The target is N-alpha-acetyltransferase 50.

Target sequence: MKGSRIELGDVTPHNIKQLKRLNQVIFPVSYNDKFYKDVLEVGELAKLAYFNDIAVGAVCCRVDHSQNQKRLYIMTLGCLAPYRRLGIGTKMLNHVLNICEKDGTFDNIY

Starting nanobody, numbered sequentially along the chain: EVQLVESGGGVVQPGGSLRLSCAASGFTFSSYRDSWVRQAPGKGPEWVSSIFPGADATNYADSVKGRFTISRDNSKNTLYLQMNSLRPEDTALYYCAKEEMGNEPKFYSSQGTLVTVSS

Computed backbone of the complex, before any changes:
Amino acid sequence: MKGSRIELGDVTPHNIKQLKRLNQVIFPVSYNDKFYKDVLEVGELAKLAYFNDIAVGAVCCRVDHSQNQKRLYIMTLGCLAPYRRLGIGTKMLNHVLNICEKDGTFDNIY
Amino acid sequence: EVQLVESGGGVVQPGGSLRLSCAASGFTFSSYRDSWVRQAPGKGPEWVSSIFPGADATNYADSVKGRFTISRDNSKNTLYLQMNSLRPEDTALYYCAKEEMGNEPKFYSSQGTLVTVSS
Repeated sequence: MKGSRIELGDVTPHNIKQLKRLNQVIFPVSYNDKFYKDVLEVGELAKLAYFNDIAVGAVCCRVDHSQNQKRLYIMTLGCLAPYRRLGIGTKMLNHVLNICEKDGTFDNIY
Repeated sequence: EVQLVESGGGVVQPGGSLRLSCAASGFTFSSYRDSWVRQAPGKGPEWVSSIFPGADATNYADSVKGRFTISRDNSKNTLYLQMNSLRPEDTALYYCAKEEMGNEPKFYSSQGTLVTVSS
């Protein structure tokens, strides 16, 4: 119990292949090269999640402007099955929600 | 072929409870996000709650936090919304939606079940 650590890390060109491998295991569909290129451009709205320094999950978002509304779209949010129920998904979700709260200009999140 | 069939709507007094169900067929358990959406008379759709099965995470609209609970039973391929402490402003057509996101976004929604909260 002590020593368990959940940390979020940046998505970079050096680790984008790790993100791709995680998404391929976690989700039932493939994401194209444009998806991963766009993920590198969203700053803090994309993160890798680590459990004791092992990359086990990720969140990837984009910002949509439609219907005179600014919306955060969570494109992917997931973690490897053995690491679920440890609060990792919630930590990733809270991270992106906190960014939207501090921004103050989002109309909703979906 | 994918189908979503909801049930559990009805008339209830303020302060009461209802549990909505949304049974899915033709889906695998690989759905990325399940949601409840409601539409009150004369208003546009309002997102209520989502569950992300791959992350074991849930999120709620501020108007329902603490009163509503979203859950899934993967063995029955069924999504639930437990609604407690209902208020007249919760009156709406409630429907569920399933999303297979990513490179080809596919959205599926049910037709809706009416919830009426009145004395």

All structures and outcomes here are computed predictions, and none has been measured.

Is the nanobody mutation Asp56Lys likely to hurt the interaction with the target?

Result: Yes, it is predicted to hurt badly. Asp56 only grazes target Arg85 and Thr90, yet with lysine the nanobody has no reliable placement. A positive charge beside Arg85 may be repelled. The starting design remains the incumbent, the best so far and the basis of each mutant until one beats it.

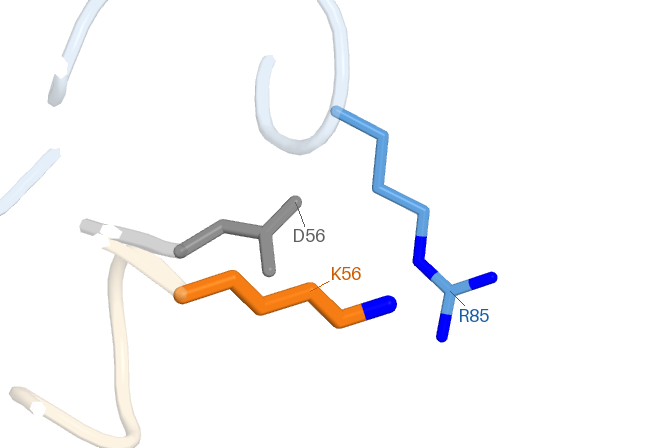
Asp56Lys overlaid on the earlier pose near target Arg85, with the old side chain gray, the new one orange and target residues blue. In every panel, a dashed line is a polar contact in that particular model; the text follows the consensus of the predictions, so the two can differ.

Rate Asp56Tyr + Met101Pro + Asn103Pro: predicted to help, hurt or be neutral?

Result: It is predicted to help, and this mutant becomes the incumbent. Binder Tyr56 lies against target Arg85 and hydrogen-bonds to it. Pro101 trades methionine's packing on target Met75 and Thr76 for contact with Phe27 and a backbone hydrogen bond to Tyr31. Where Asn103 merely brushes target Asn32, Pro103 meets target Tyr31 and Phe35, and its backbone bonds to Arg62. Prolines may also stiffen the loop, but this comparison cannot divide the credit.

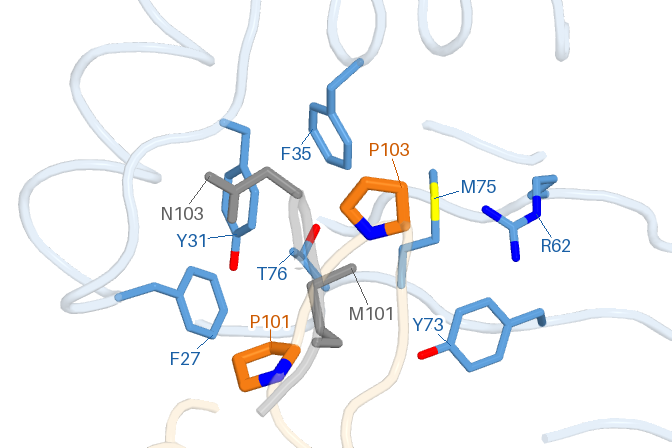
Met101Pro and Asn103Pro with target Phe27, Tyr31, Phe35, Arg62, Met75 and Thr76.

Is Ala55Phe + Pro103Ile worth synthesizing if the goal is tighter binding?

Result: No, it is predicted to bind far worse, with no dependable pose. Binder Ala55 sits against target Leu77 and Gly78, where a phenyl ring may not fit. Isoleucine also replaces the proline ring resting on target Tyr31 and Phe35. Either mutation could be responsible.

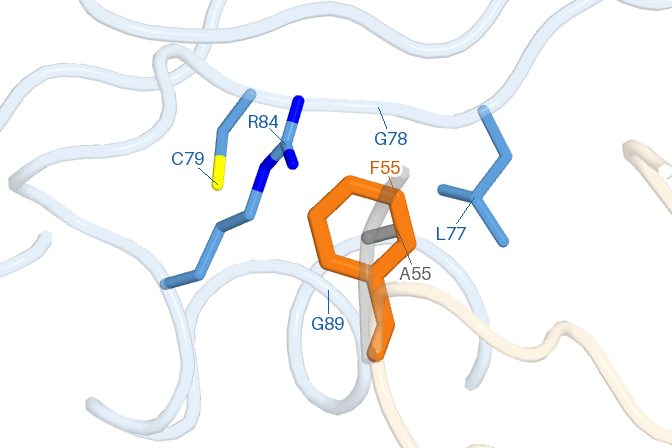
Ala55Phe with target Leu77, Gly78, Cys79, Arg84 and Gly89.

If we introduce Arg33Asp + Phe52Asp + Ala55Ser, should we expect improvement?

Result: No, expect a steep decline and no convincing complex. In the incumbent, Arg33 lightly touches target Tyr73, Ile74 and Tyr110, Phe52 covers target Ile74 and Leu77, and Ala55 adjoins target Leu77 and Gly78. Putting charged and polar groups against this largely hydrophobic strand is plausibly costly, since they must shed water to sit there.

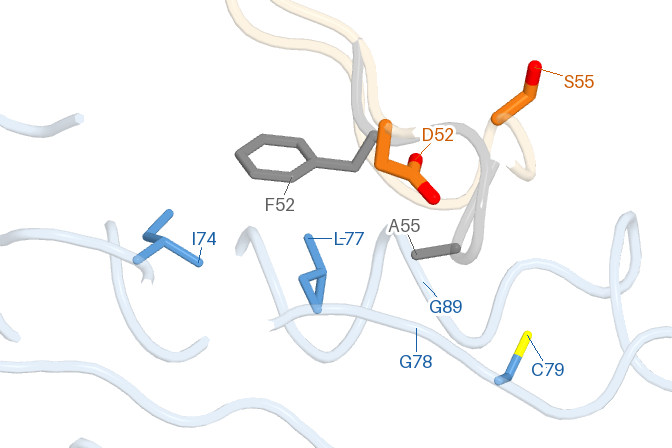
Phe52Asp and Ala55Ser overlaid on the earlier pose, with target Ile74, Leu77 and Gly78.

Would Tyr56Asn + Pro103Glu make predicted binding worse or better?

Result: Much worse, and the mutant cannot be placed reliably. It gives up both the tyrosine bonded to target Arg85 and the proline against target Tyr31 and Phe35. A short amide and a carboxylate are probably poor substitutes for those rings, though their effects are not separated.

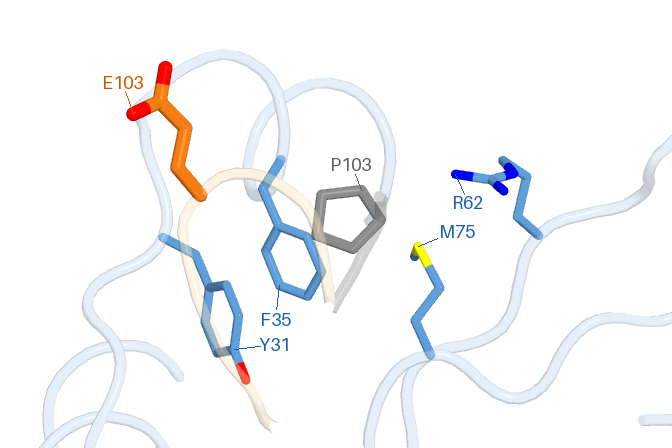
Pro103Glu overlaid on the earlier pose, with target Tyr31, Phe35, Arg62 and Met75.

Gain, loss or no change from Pro53Glu + Gly54Glu?

Result: A large predicted loss, with no credible pose. Binder Pro53 only skims target Arg84, but the Gly54 backbone hydrogen-bonds to Arg84 and to the backbone of target Cys79. Glutamates might be expected to suit a nearby arginine, but these may disturb the loop shape that those bonds require.

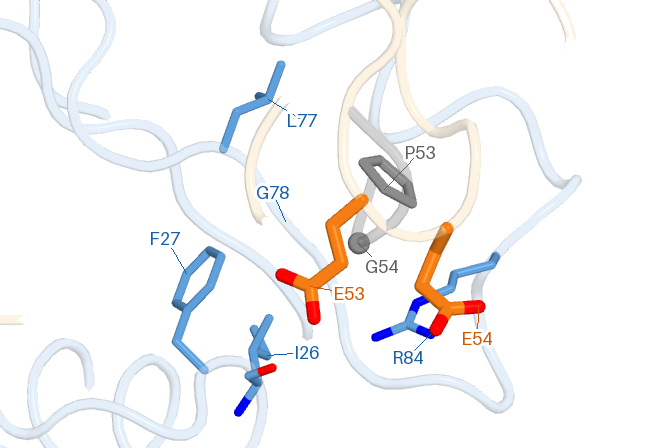
Pro53Glu + Gly54Glu overlaid on the earlier pose, with target Ile26, Phe27 and Arg84.

Is Gly54Ile alone likely to hurt the interaction?

Result: Yes, severe harm is predicted. No trustworthy pose remains to preserve the backbone bonds to target Cys79 and Arg84. Isoleucine branches right next to the backbone, so it may crowd this site or resist a conformation that glycine adopts easily.

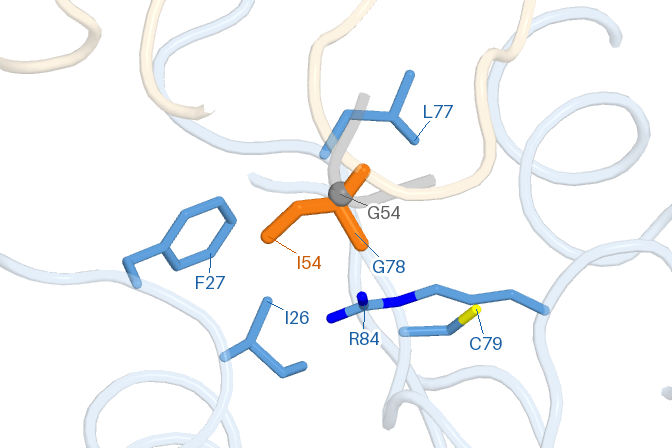
Gly54Ile with target Ile26, Phe27, Cys79 and Arg84.

Rate Gly54Trp + Ala55His + Thr58Asn: helps, hurts or neutral?

Result: It is predicted to hurt greatly, leaving the nanobody's position uncertain. Two rings replace small residues lying along target Leu77, Gly78 and Cys79, which suggests overcrowding. Binder Thr58 scarcely reaches target Leu93, but its mutation may also contribute.

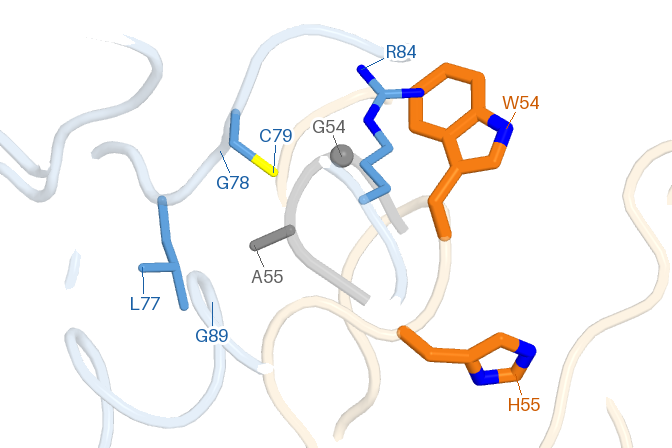
Gly54Trp and Ala55His overlaid on the earlier pose, with target Leu77, Gly78, Cys79 and Arg84.

Is Ala55Leu worth synthesizing for tighter binding?

Result: No, it is expected to bind far worse, and no reliable complex forms in the prediction. This mutant isolates position 55. Leucine is hydrophobic like alanine, so size is the likely problem: the space beside target Leu77 and Gly78 seems to admit little more than a methyl group.

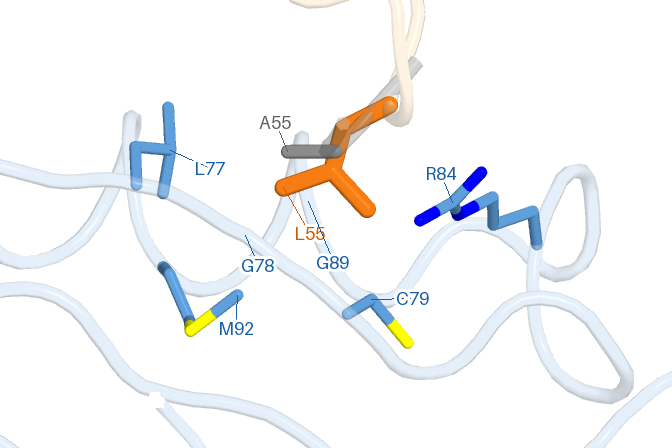
Ala55Leu with target Leu77, Gly78, Gly89 and Met92.

If we introduce Pro103Asn, should we expect the binder to improve?

Result: Yes, improvement is expected, and this mutant becomes the incumbent, keeping Tyr56 and Pro101. Proline's contacts with target Phe35 and Arg62 go, but Asn103 nestles against target Tyr31 and Asn32, hydrogen-bonding to the Asn32 side chain and the backbones of Ser30 and Asn32. An amide, both donor and acceptor, suits such a loop. The same asparagine hardly engages in the starting design, so its surroundings probably matter. Elsewhere, binder Pro101 lets go of target Phe27 and Tyr31, binder Gly102 loses a backbone bond to target Tyr73, and binder Tyr32 gains contact with target Phe27, Met75 and Thr76.

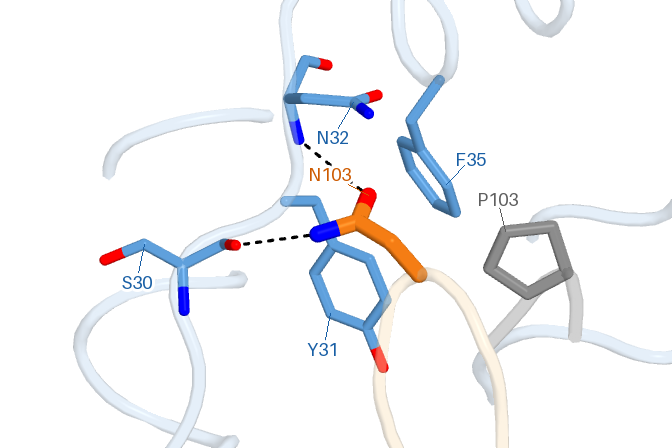
Pro103Asn, with the earlier binder overlaid on the new pose, beside target Ser30, Tyr31, Asn32 and Phe35.

Hypothetically, would Phe52Tyr make binding worse or better?

Result: Worse, according to the prediction. The ring keeps target Leu77 but exchanges Ile74 for Leu93. The added hydroxyl may be poorly accommodated among these hydrophobic side chains, shifting the ring off Ile74.

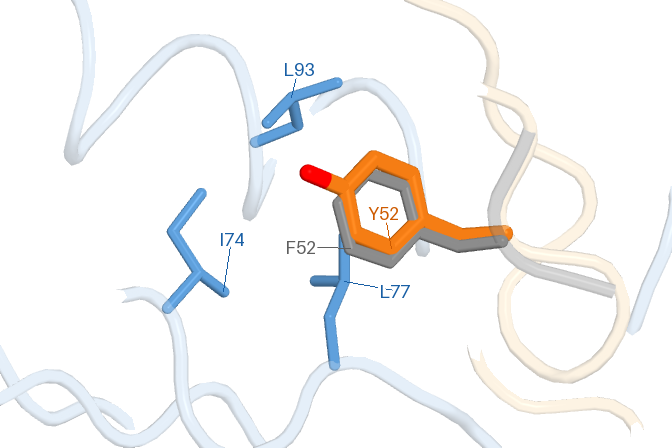
Phe52Tyr with target Ile74, Leu77 and Leu93.

Gain, loss or no change from Gly54Met + Ala57Tyr?

Result: A heavy predicted loss, without a dependable placement. Binder Ala57 rests on Gly89 in a target helix, a close approach that may leave no room for tyrosine. Methionine could also upset position 54's backbone bonds to target Cys79 and Arg84.

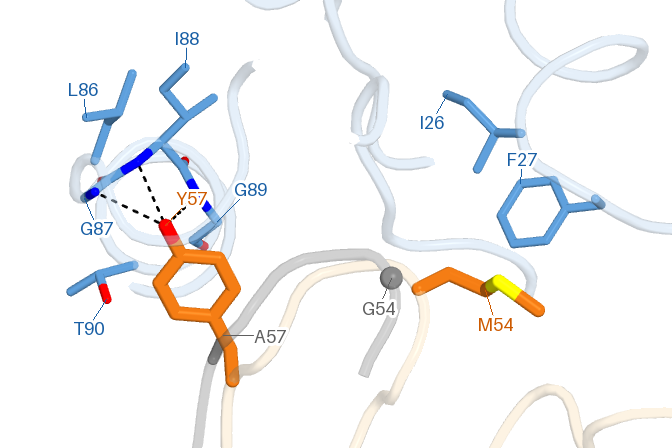
Gly54Met + Ala57Tyr with target Ile26, Phe27, Gly89 and Thr90.

Is Tyr56Asp + Pro101Met + Asn103Asp likely to hurt the interaction?

Result: Yes, a sharp drop is predicted, and no convincing pose emerges. The mutant removes tyrosine from target Arg84 and Arg85, and proline from its current partner, target Pro28. Aspartate at 103 also lacks the amide's ability to donate hydrogen bonds to the target backbone. Any of the three may contribute.

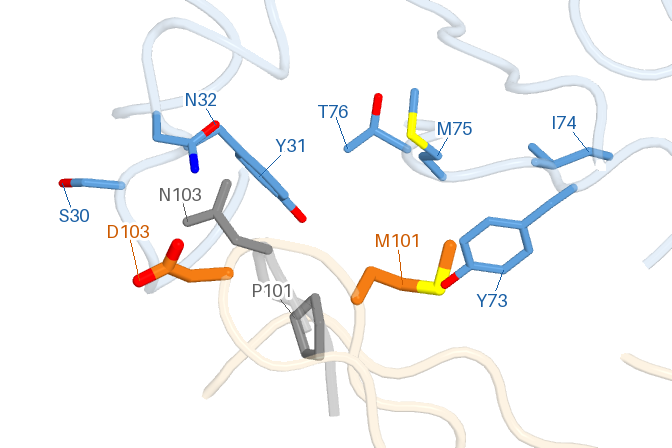
Pro101Met and Asn103Asp overlaid on the earlier pose, with target Ser30, Tyr31, Asn32 and Met75.

Rate Phe52Trp: helps, hurts or neutral?

Result: About neutral in the prediction, so the incumbent keeps Phe52. Tryptophan retains target Ile74 and Leu77 and adds Leu93. A larger ring apparently fits, and the comparison with tyrosine suggests that holding Ile74 matters more than reaching Leu93.

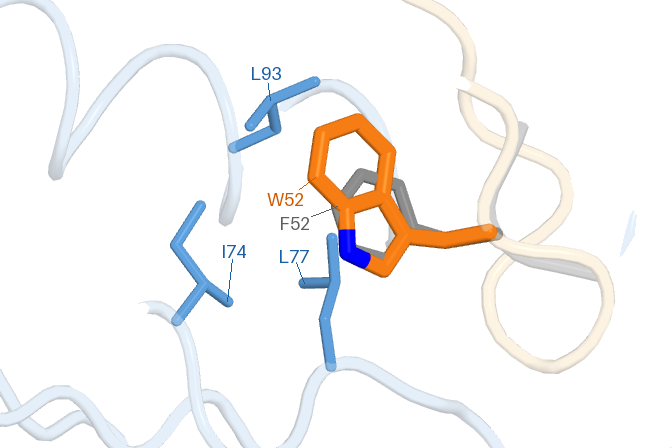
Phe52Trp with target Ile74, Leu77 and Leu93.

Is Phe107Val worth synthesizing if the goal is tighter binding?

Result: No, it is predicted to bind worse. Binder Phe107 only brushes target Tyr73, and valine makes no lasting target contact. Binder Tyr32 also loses a hydrogen bond to the backbone of target Leu77, so the phenyl ring may act indirectly by supporting the binding loops.

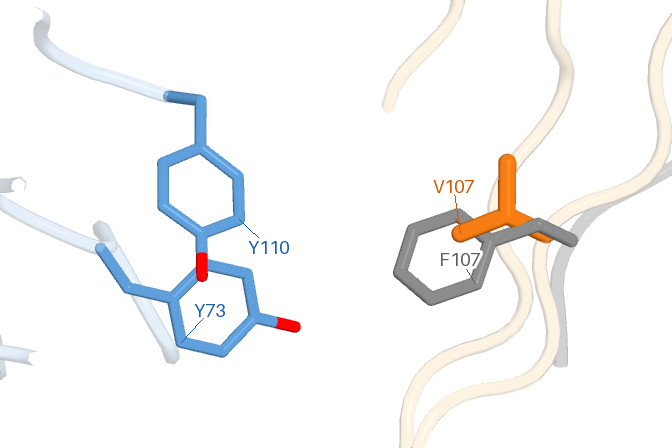
Phe107Val with target Tyr73 and Tyr110.

If we introduce Tyr32Leu + Gly54His, should we expect improvement?

Result: Yes, improvement is expected, and this mutant becomes the incumbent. Binder Leu32 keeps contact with target Phe27 and Met75, but gives up tyrosine's packing against Thr76 and Leu77 and its bonds to the backbones of Ile74, Thr76 and Leu77. Binder His54 preserves the backbone bonds to target Cys79 and Arg84 while adding packing against Ile26, Phe27 and Arg84. Its flat, compact ring may fit where the other replacements do not. However, those all accompany Tyr32, and neither mutation here is tested alone.

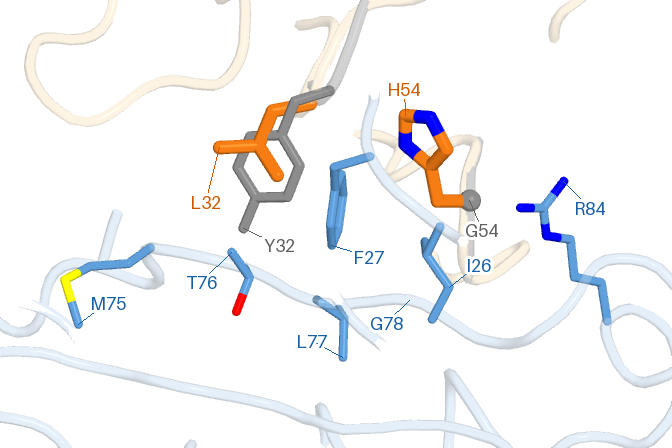
Tyr32Leu + Gly54His with target Ile26, Phe27, Met75, Thr76, Leu77 and Arg84.

The best design overall carries Tyr32Leu + Gly54His + Asp56Tyr + Met101Pro. It ranks far above the start, and its interface is predicted with confidence.

Final sequence: EVQLVESGGGVVQPGGSLRLSCAASGFTFSSLRDSWVRQAPGKGPEWVSSIFPHAYATNYADSVKGRFTISRDNSKNTLYLQMNSLRPEDTALYYCAKEEPGNEPKFYSSQGTLVTVSS

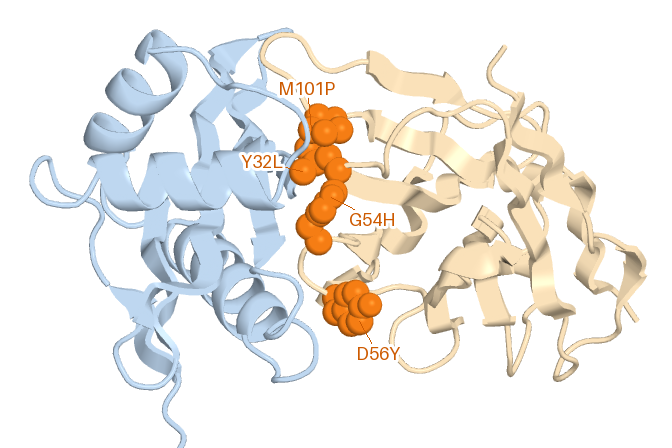
The whole final complex, with the target pale blue, the binder pale orange and side chains that differ from the start as orange spheres.

The predictions favor a binder that covers the target strand from Tyr73 to Cys79 and reaches the loops on either side. Binder position 52 wants phenylalanine or tryptophan against target Ile74 and Leu77, while Leu32 covers target Phe27 and Met75. Position 55 should stay small, as probably should 57. Position 54 should keep its backbone bonds to target Cys79 and Arg84, using glycine or, alongside Leu32, histidine.

Around this core, the favored design sets Tyr56 against target Arg84 and Arg85, Pro101 against target Val29, and Asn103 on the target's Ser30 to Asn32 loop. Binder Arg33 hydrogen-bonds to the backbones of target Ile74 and Tyr110, and binder Glu99 to target Tyr73.

Single mutations argue against tyrosine at 52, isoleucine at 54, leucine at 55, lysine at 56 and valine at 107. With less certainty, the combined mutants also disfavor acidic residues at 33, 52 to 54 and 103.